# Designing a minibinder for a DUF1284 domain-containing protein

The target is a DUF1284 domain-containing protein from the DPANN group.

Target sequence: MEEPIEIRAHHLACIPRFYRGGYDEDFAENMKKVCQYIRKNPNAKIKVIIAKLDVLCEECPHKYQNKCVQSEKIGKWVESQDKKVAKYLGIKLNSIHTARNIFNLSMEKINNTTIRSVCEDCIFLENCIKVGINNAFRKDINKN

Starting binder: QKKVLDILANAEDNVDIMIQLNELVKSSSPEGLNVILRIISKTFSERKLMQFARGLVMTFVKKNGLDKGKTKDDIREIFRKKAKKENGELTVDL

Co-folded model of the target and the binder:
Amino acid sequence: MEEPIEIRAHHLACIPRFYRGGYDEDFAENMKKVCQYIRKNPNAKIKVIIAKLDVLCEECPHKYQNKCVQSEKIGKWVESQDKKVAKYLGIKLNSIHTARNIFNLSMEKINNTTIRSVCEDCIFLENCIKVGINNAFRKDINKN
Amino acid sequence: QKKVLDILANAEDNVDIMIQLNELVKSSSPEGLNVILRIISKTFSERKLMQFARGLVMTFVKKNGLDKGKTKDDIREIFRKKAKKENGELTVDL
Repeated sequence: MEEPIEIRAHHLACIPRFYRGGYDEDFAENMKKVCQYIRKNPNAKIKVIIAKLDVLCEECPHKYQNKCVQSEKIGKWVESQDKKVAKYLGIKLNSIHTARNIFNLSMEKINNTTIRSVCEDCIFLENCIKVGINNAFRKDINKN
Repeated sequence: QKKVLDILANAEDNVDIMIQLNELVKSSSPEGLNVILRIISKTFSERKLMQFARGLVMTFVKKNGLDKGKTKDDIREIFRKKAKKENGELTVDL
């Protein structure tokens, strides 16, 4: 039995829209690895967390001492992103889902208007809107 | 300076800007890094500026061997300790 992968809620919106890049090479490689694992393992268990660092945060240049310093003074921006996404998806803190189920829910419920609201200050916002859902991610997550 | 302006003018999106600036940083002196940071200080709001800047500094530190013997938290601390903003311009004293 595998333990669930913890994913913070706003990353449920980011992962299906990832194509390439990131803040630096280490972040980009980690994001790629996490996305590929999820695509290859649609039955993997995902635990949705709020206001905690997850596997994507591990290589993030904004992480310091288990905090996101991007929000340290503005403190609650990233936490509010998590809460907004959880609300939009209608899911509870610490709920556990298969990757297939939670990411299909994300792809169904989170549109470009939602992305603009959740990711207002993200430098990658316009790219996420331009490229939309990664068709390879959608295909892989729904593969039997 | 001219390469940075060309990147900002010609890139397709901020993902592409980030990729190209990270590549430029790999071959930059500390002075070159600060030229990059000053230019993007003029282009982006503070929240967006810091998102670019932290990534660029991590790339610079890694490519110049300044990360040897340090944890990732130690490297991230370099930006927090060494970054300064004067007259709207961000610089890092490396």

Every structure and binding effect described here is predicted by computation, not measured.

## M to F at position 50

Q: Binder M50 only grazes target H62. Is this variant predicted to bind more tightly than the starting design, our first baseline?

A: Yes, and it becomes the baseline. F50 only brushes target H62 and E72, so its contacts do not explain the gain.

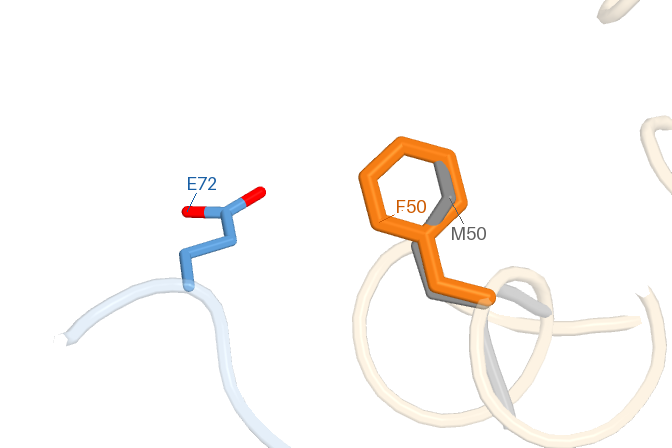
M (gray) to F (orange) at position 50, with target E72 (blue). Here and below, any dashes link polar atoms that lie close in one sampled model; the description keeps to bonds found in a majority of the models.

## V to G at position 15, Q to E at position 51, R to I at position 76

Q: Binder V15 rests against target R20, F124 and N127. Binder Q51 hydrogen-bonds to the target backbone at D121 and I123, as binder R76 does at E58 and C60. Could these replacements boost affinity?

A: No, predicted binding drops sharply. No reliable pose emerges, so the cause is uncertain.

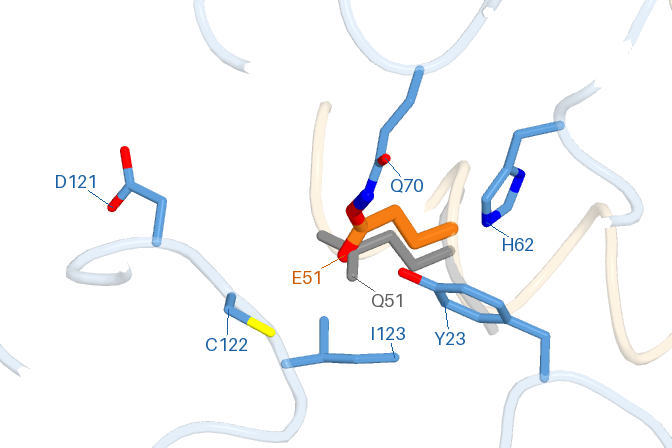
Q to E at position 51, with target D121 and I123.

## Q to I at position 51, F to L at position 52, R to M at position 54

Q: Binder Q51 and F52 touch target I123, while binder R54 lies against target P61, H62 and V69. Where does this variant stand?

A: Far behind the baseline in predicted binding, with no dependable pose. Losing two hydrogen-bonding side chains may contribute.

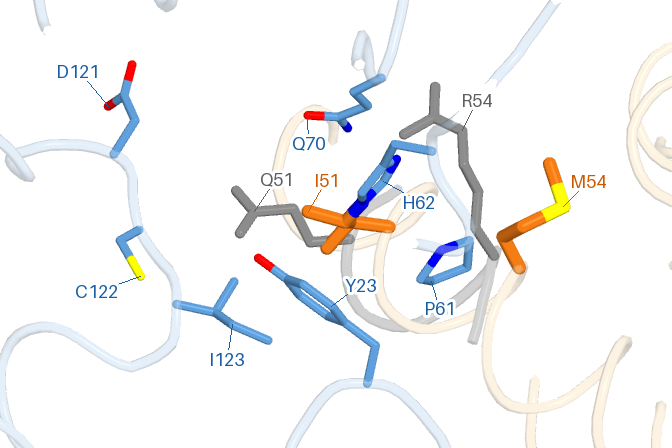
Q to I at position 51 and R to M at position 54, with target H62 and I123.

## V to M at position 15, D to Y at position 16, Q to T at position 51

Q: Binder V15 contacts target R20, which binder D16 grazes, and binder Q51 bonds to the target backbone. Does this variant bind more tightly?

A: No, predicted binding is much weaker. Binder M15 reaches target G21 and G22, while binder Y16 finds no lasting partner. Binder T51 bonds to target H62 and Q70 but seems too short to reach the D121 and I123 backbone.

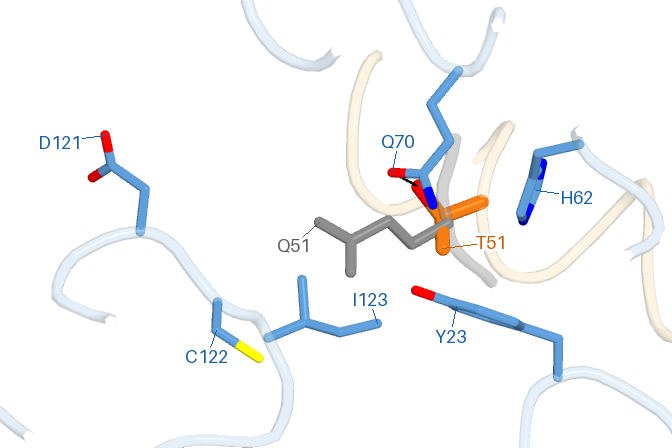
Q to T at position 51, with target H62, Q70 and I123.

## M to R at position 18, F to I at position 50, R to I at position 80

Q: Binder M18 nestles against target Y23 and F124, binder F50 skims the target, and binder R80 hydrogen-bonds to target Y64. Could these replacements strengthen binding?

A: No, they are expected to weaken it greatly. Binder R18 leaves F124 for target G22 and D24, binder I50 stays peripheral, and I80 touches Y64 without bonding. A charge may suit the aromatic patch poorly, though it is not tested alone.

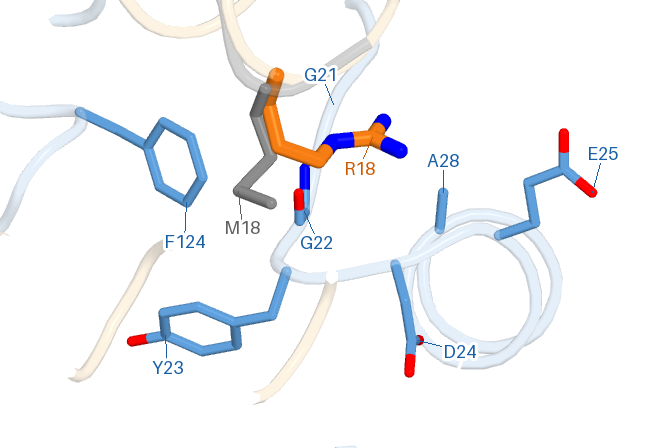
M to R at position 18, with target G22, Y23 and F124.

## K to S at position 2, N to K at position 14, E to A at position 77

Q: Binder K2 makes no steady contact, binder N14 bonds to the backbone of target I123, and binder E77 grazes target Y64. Where does this variant stand?

A: Ahead in predicted binding, so all three replacements join the baseline. Binder S2 stays unengaged, while K14 leans on I123 and A77 on Y64. Binder D13 gains a salt bridge to target R20, and binder D73 a bond to the backbone of target Q65. No single replacement can be credited.

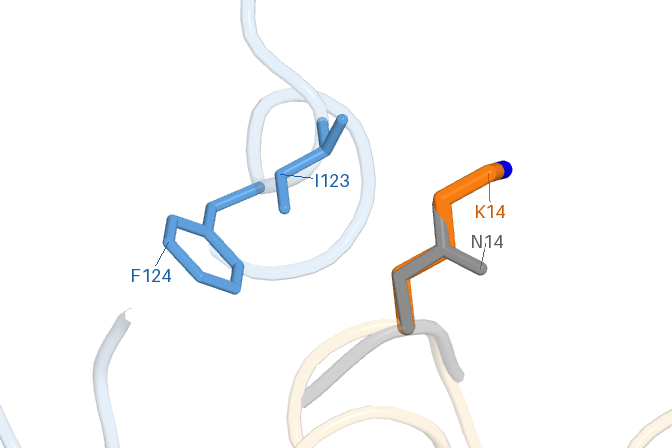
N to K at position 14, with target I123 and F124.

## N to D at position 22, F to E at position 50, K to R at position 62

Q: Binder N22 bonds to the backbone of target Y23, binder F50 brushes target H62 and K73, and binder K62 pairs with target D26. Does this variant bind more tightly?

A: No, modelled binding is far weaker. Binder R62 bridges target D24 and D26, and binder E50 meets target S71. However, binder D22 loses the backbone bond and sits near target E25, which probably repels it.

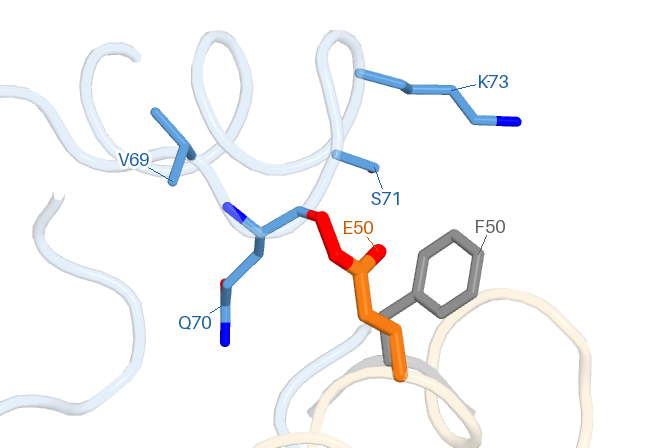
F to E at position 50, with target S71 and K73.

## E to W at position 12, Q to L at position 51, R to T at position 54

Q: Binder E12 grazes target R20 and K130, while binder Q51 and R54 bond to the target backbone. Could these replacements raise affinity?

A: No, computed affinity falls steeply. Binder W12 gains contact with target K130 and V131. Binder L51 and T54 still touch the target but lose their hydrogen bonds, suggesting that packing is a poor substitute here.

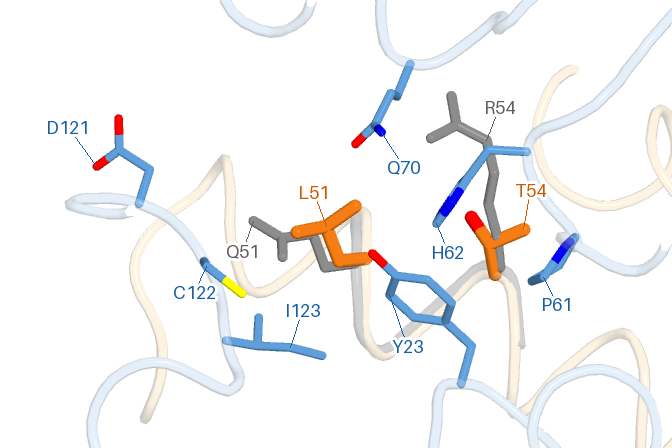
Q to L at position 51 and R to T at position 54, with target H62 and I123.

## K to W at position 14, V to A at position 15, E to K at position 23

Q: Binder K14 touches target I123, binder V15 meets target R20, F124 and N127, and binder E23 lies near like-charged target E25. Where does this variant stand?

A: Behind the baseline in predicted binding. Binder W14 and A15 trade their packing for backbone bonds to N127, and binder K23 finds no partner. The lost packing may outweigh any relief from repulsion.

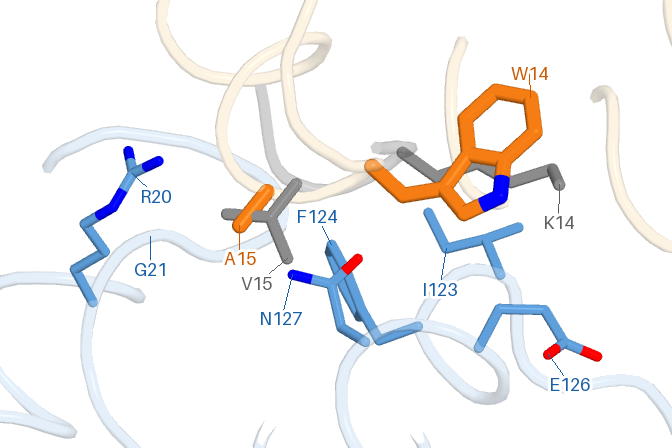
K to W at position 14 and V to A at position 15, with target F124 and N127.

## K to F at position 62

Q: Binder K62 forms a salt bridge with target D26. Does the phenylalanine variant bind more tightly?

A: No, predicted binding is much weaker. F62 makes no lasting contact. Because this replacement comes alone, it suggests that the charge pair matters.

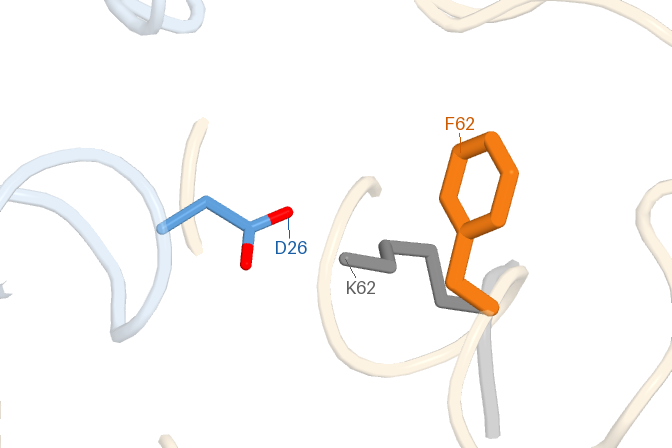
K to F at position 62, with target D26.

## K to I at position 48

Q: Binder K48 lies against target I123. Could isoleucine boost affinity?

A: No, it is predicted to reduce it. I48 touches both target D121 and I123, so packing does not explain the decline. Elsewhere, binder D13 loses its bridge to target R20.

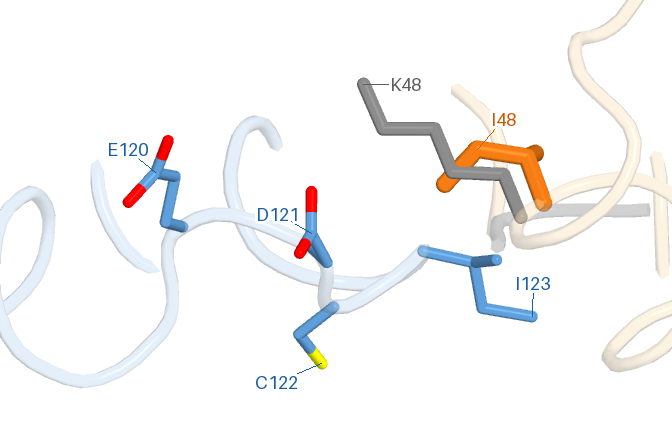
K to I at position 48, with target D121 and I123.

## E to R at position 12, E to N at position 46, G to Y at position 55

Q: Binder E12 skims target R20 and K130, binder E46 skims target K73, and binder G55 grazes target Y23, D24 and P61. Where does this variant stand?

A: Far behind in predicted binding, without a trustworthy pose. Tyrosine may not fit where glycine sits, though the other replacements could contribute.

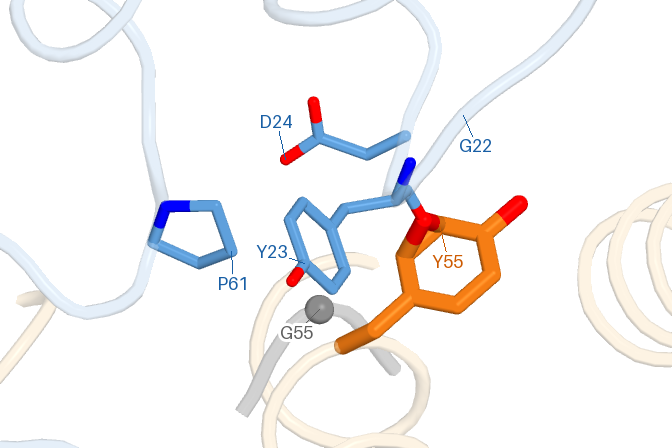
G to Y at position 55, with target Y23, D24 and P61.

## E to D at position 12, N to Q at position 22, R to I at position 76

Q: Binder E12 is peripheral. Binder N22 bonds to the target backbone at Y23, as binder R76 does at E58, C60 and K63. Does this variant bind more tightly?

A: No, computed binding is far weaker. Binder D12 stays peripheral and Q22 keeps its bond. Binder I76 touches only target Y64, making arginine's lost backbone bonds the likeliest cause.

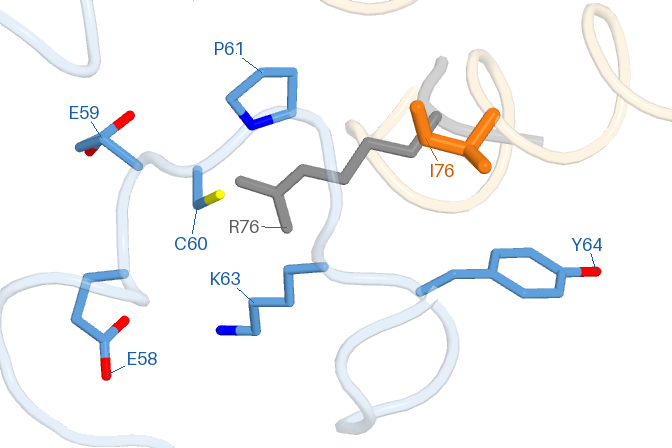
R to I at position 76, with target E58, C60, K63 and Y64.

## I to L at position 19

Q: Binder I19 rests on target G21. Could leucine strengthen binding?

A: No, predicted binding stays about level, and the baseline keeps isoleucine. L19 only brushes target R20 and G21, suggesting that close packing here matters little.

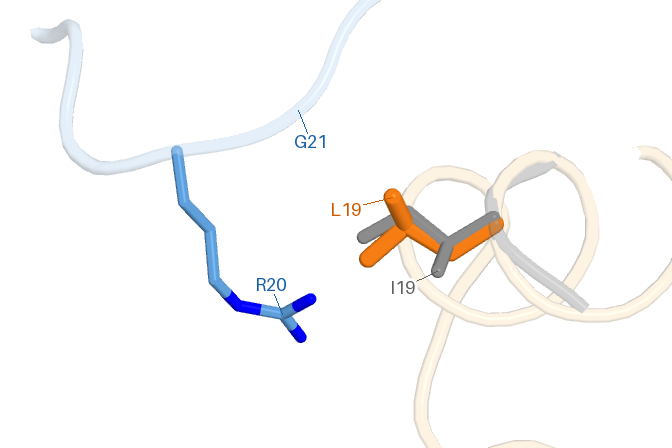
I to L at position 19, with target R20 and G21.

## V to T at position 4, M to K at position 58, K to A at position 63

Q: Binder M58 sits against target P61, while binder V4 and K63 make no steady contact. Where does this variant stand?

A: Ahead in predicted binding, and all three replacements enter the baseline. Binder K58 forms salt bridges with target D24 and D26 and bonds to the backbone of target E59. Binder T4 and A63 remain unengaged. Matching the acidic patch plausibly helps, although no trial isolates it.

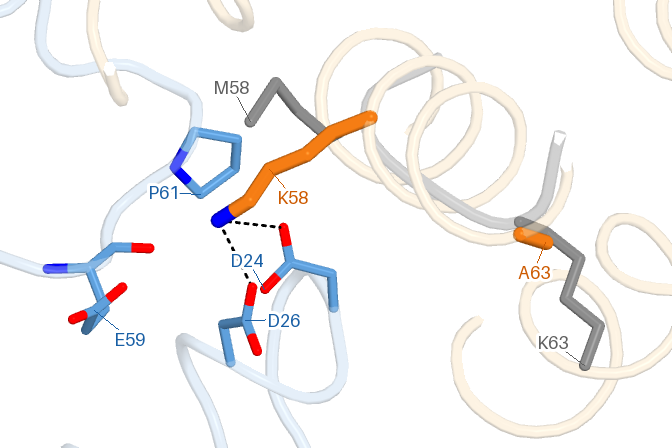
M to K at position 58 and K to A at position 63, with target D24, D26 and E59.

## Q to D at position 51, R to P at position 76, A to V at position 77

Q: Binder Q51 and R76 bond to the target backbone, and binder A77 touches target Y64. Does this variant bind more tightly?

A: No, predicted binding is much weaker, with no reliable pose. Neither aspartate nor proline offers the old side-chain hydrogen-bond donors, and proline may also disrupt the binder's helix.

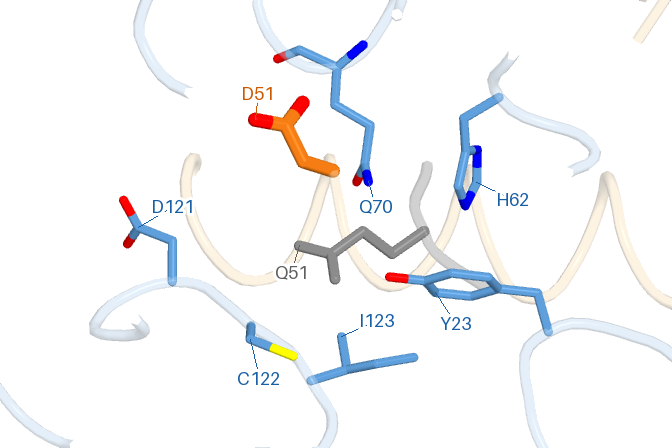
Q to D at position 51, laid onto the earlier design's pose, with target D121 and I123.

## D to L at position 73

Q: Binder D73 touches target Y64 and bonds to the backbone of target Q65. Could leucine boost affinity?

A: No, expected affinity drops sharply. L73 loses both contacts, probably because it cannot accept the hydrogen bond. Binder K58 and K72 also lose salt bridges.

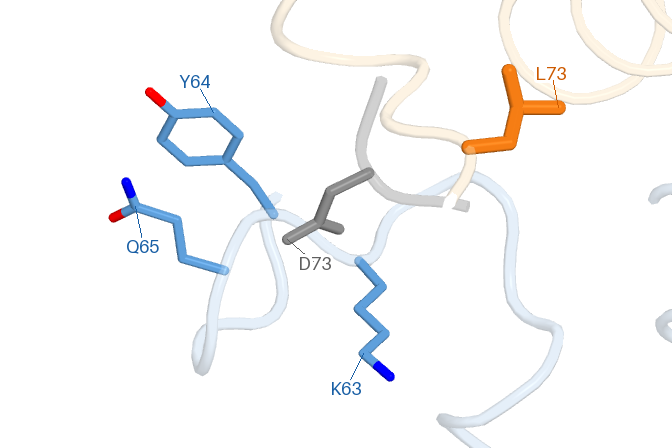
D to L at position 73, with target Y64 and Q65.

## What this target wants

The best design carries the replacements at positions 2, 4, 14, 50, 58, 63 and 77. It has a confidently modelled interface and is predicted to bind far better than the start.

Final binder: QSKTLDILANAEDKVDIMIQLNELVKSSSPEGLNVILRIISKTFSERKLFQFARGLVKTFVKANGLDKGKTKDDIRAIFRKKAKKENGELTVDL

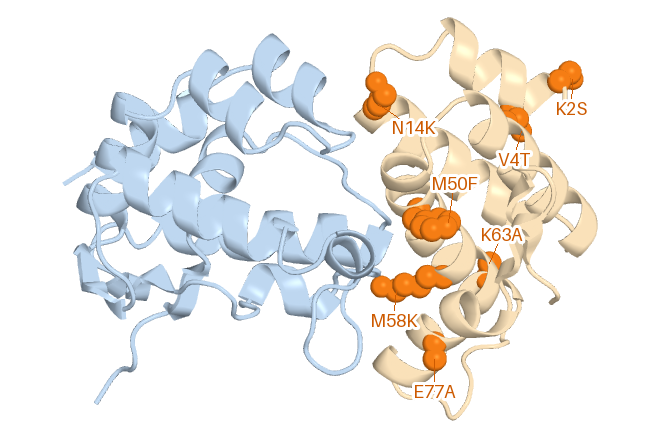
The final complex, with the target pale blue, the binder pale orange and changed side chains as orange spheres.

The predictions favor polar binder side chains that reach the target's backbone: glutamine at 51, aspartate at 73 and arginine at 76, probably supported by N22 and R54. Every variant altering position 51 or 76 fares far worse, although always alongside other replacements.

They also favor positive charges at binder positions 58 and 62, facing target D24 and D26. Nonpolar binder V15, M18 and F52 cover the patch around target Y23, I123 and F124. Phenylalanine is preferred at binder position 50 and lysine at 48, for unclear reasons.

The predictions argue against trading hydrogen bonds or salt bridges for hydrophobic side chains. More tentatively, they discourage a charge at binder position 18, an acid at 22 and bulk at 55.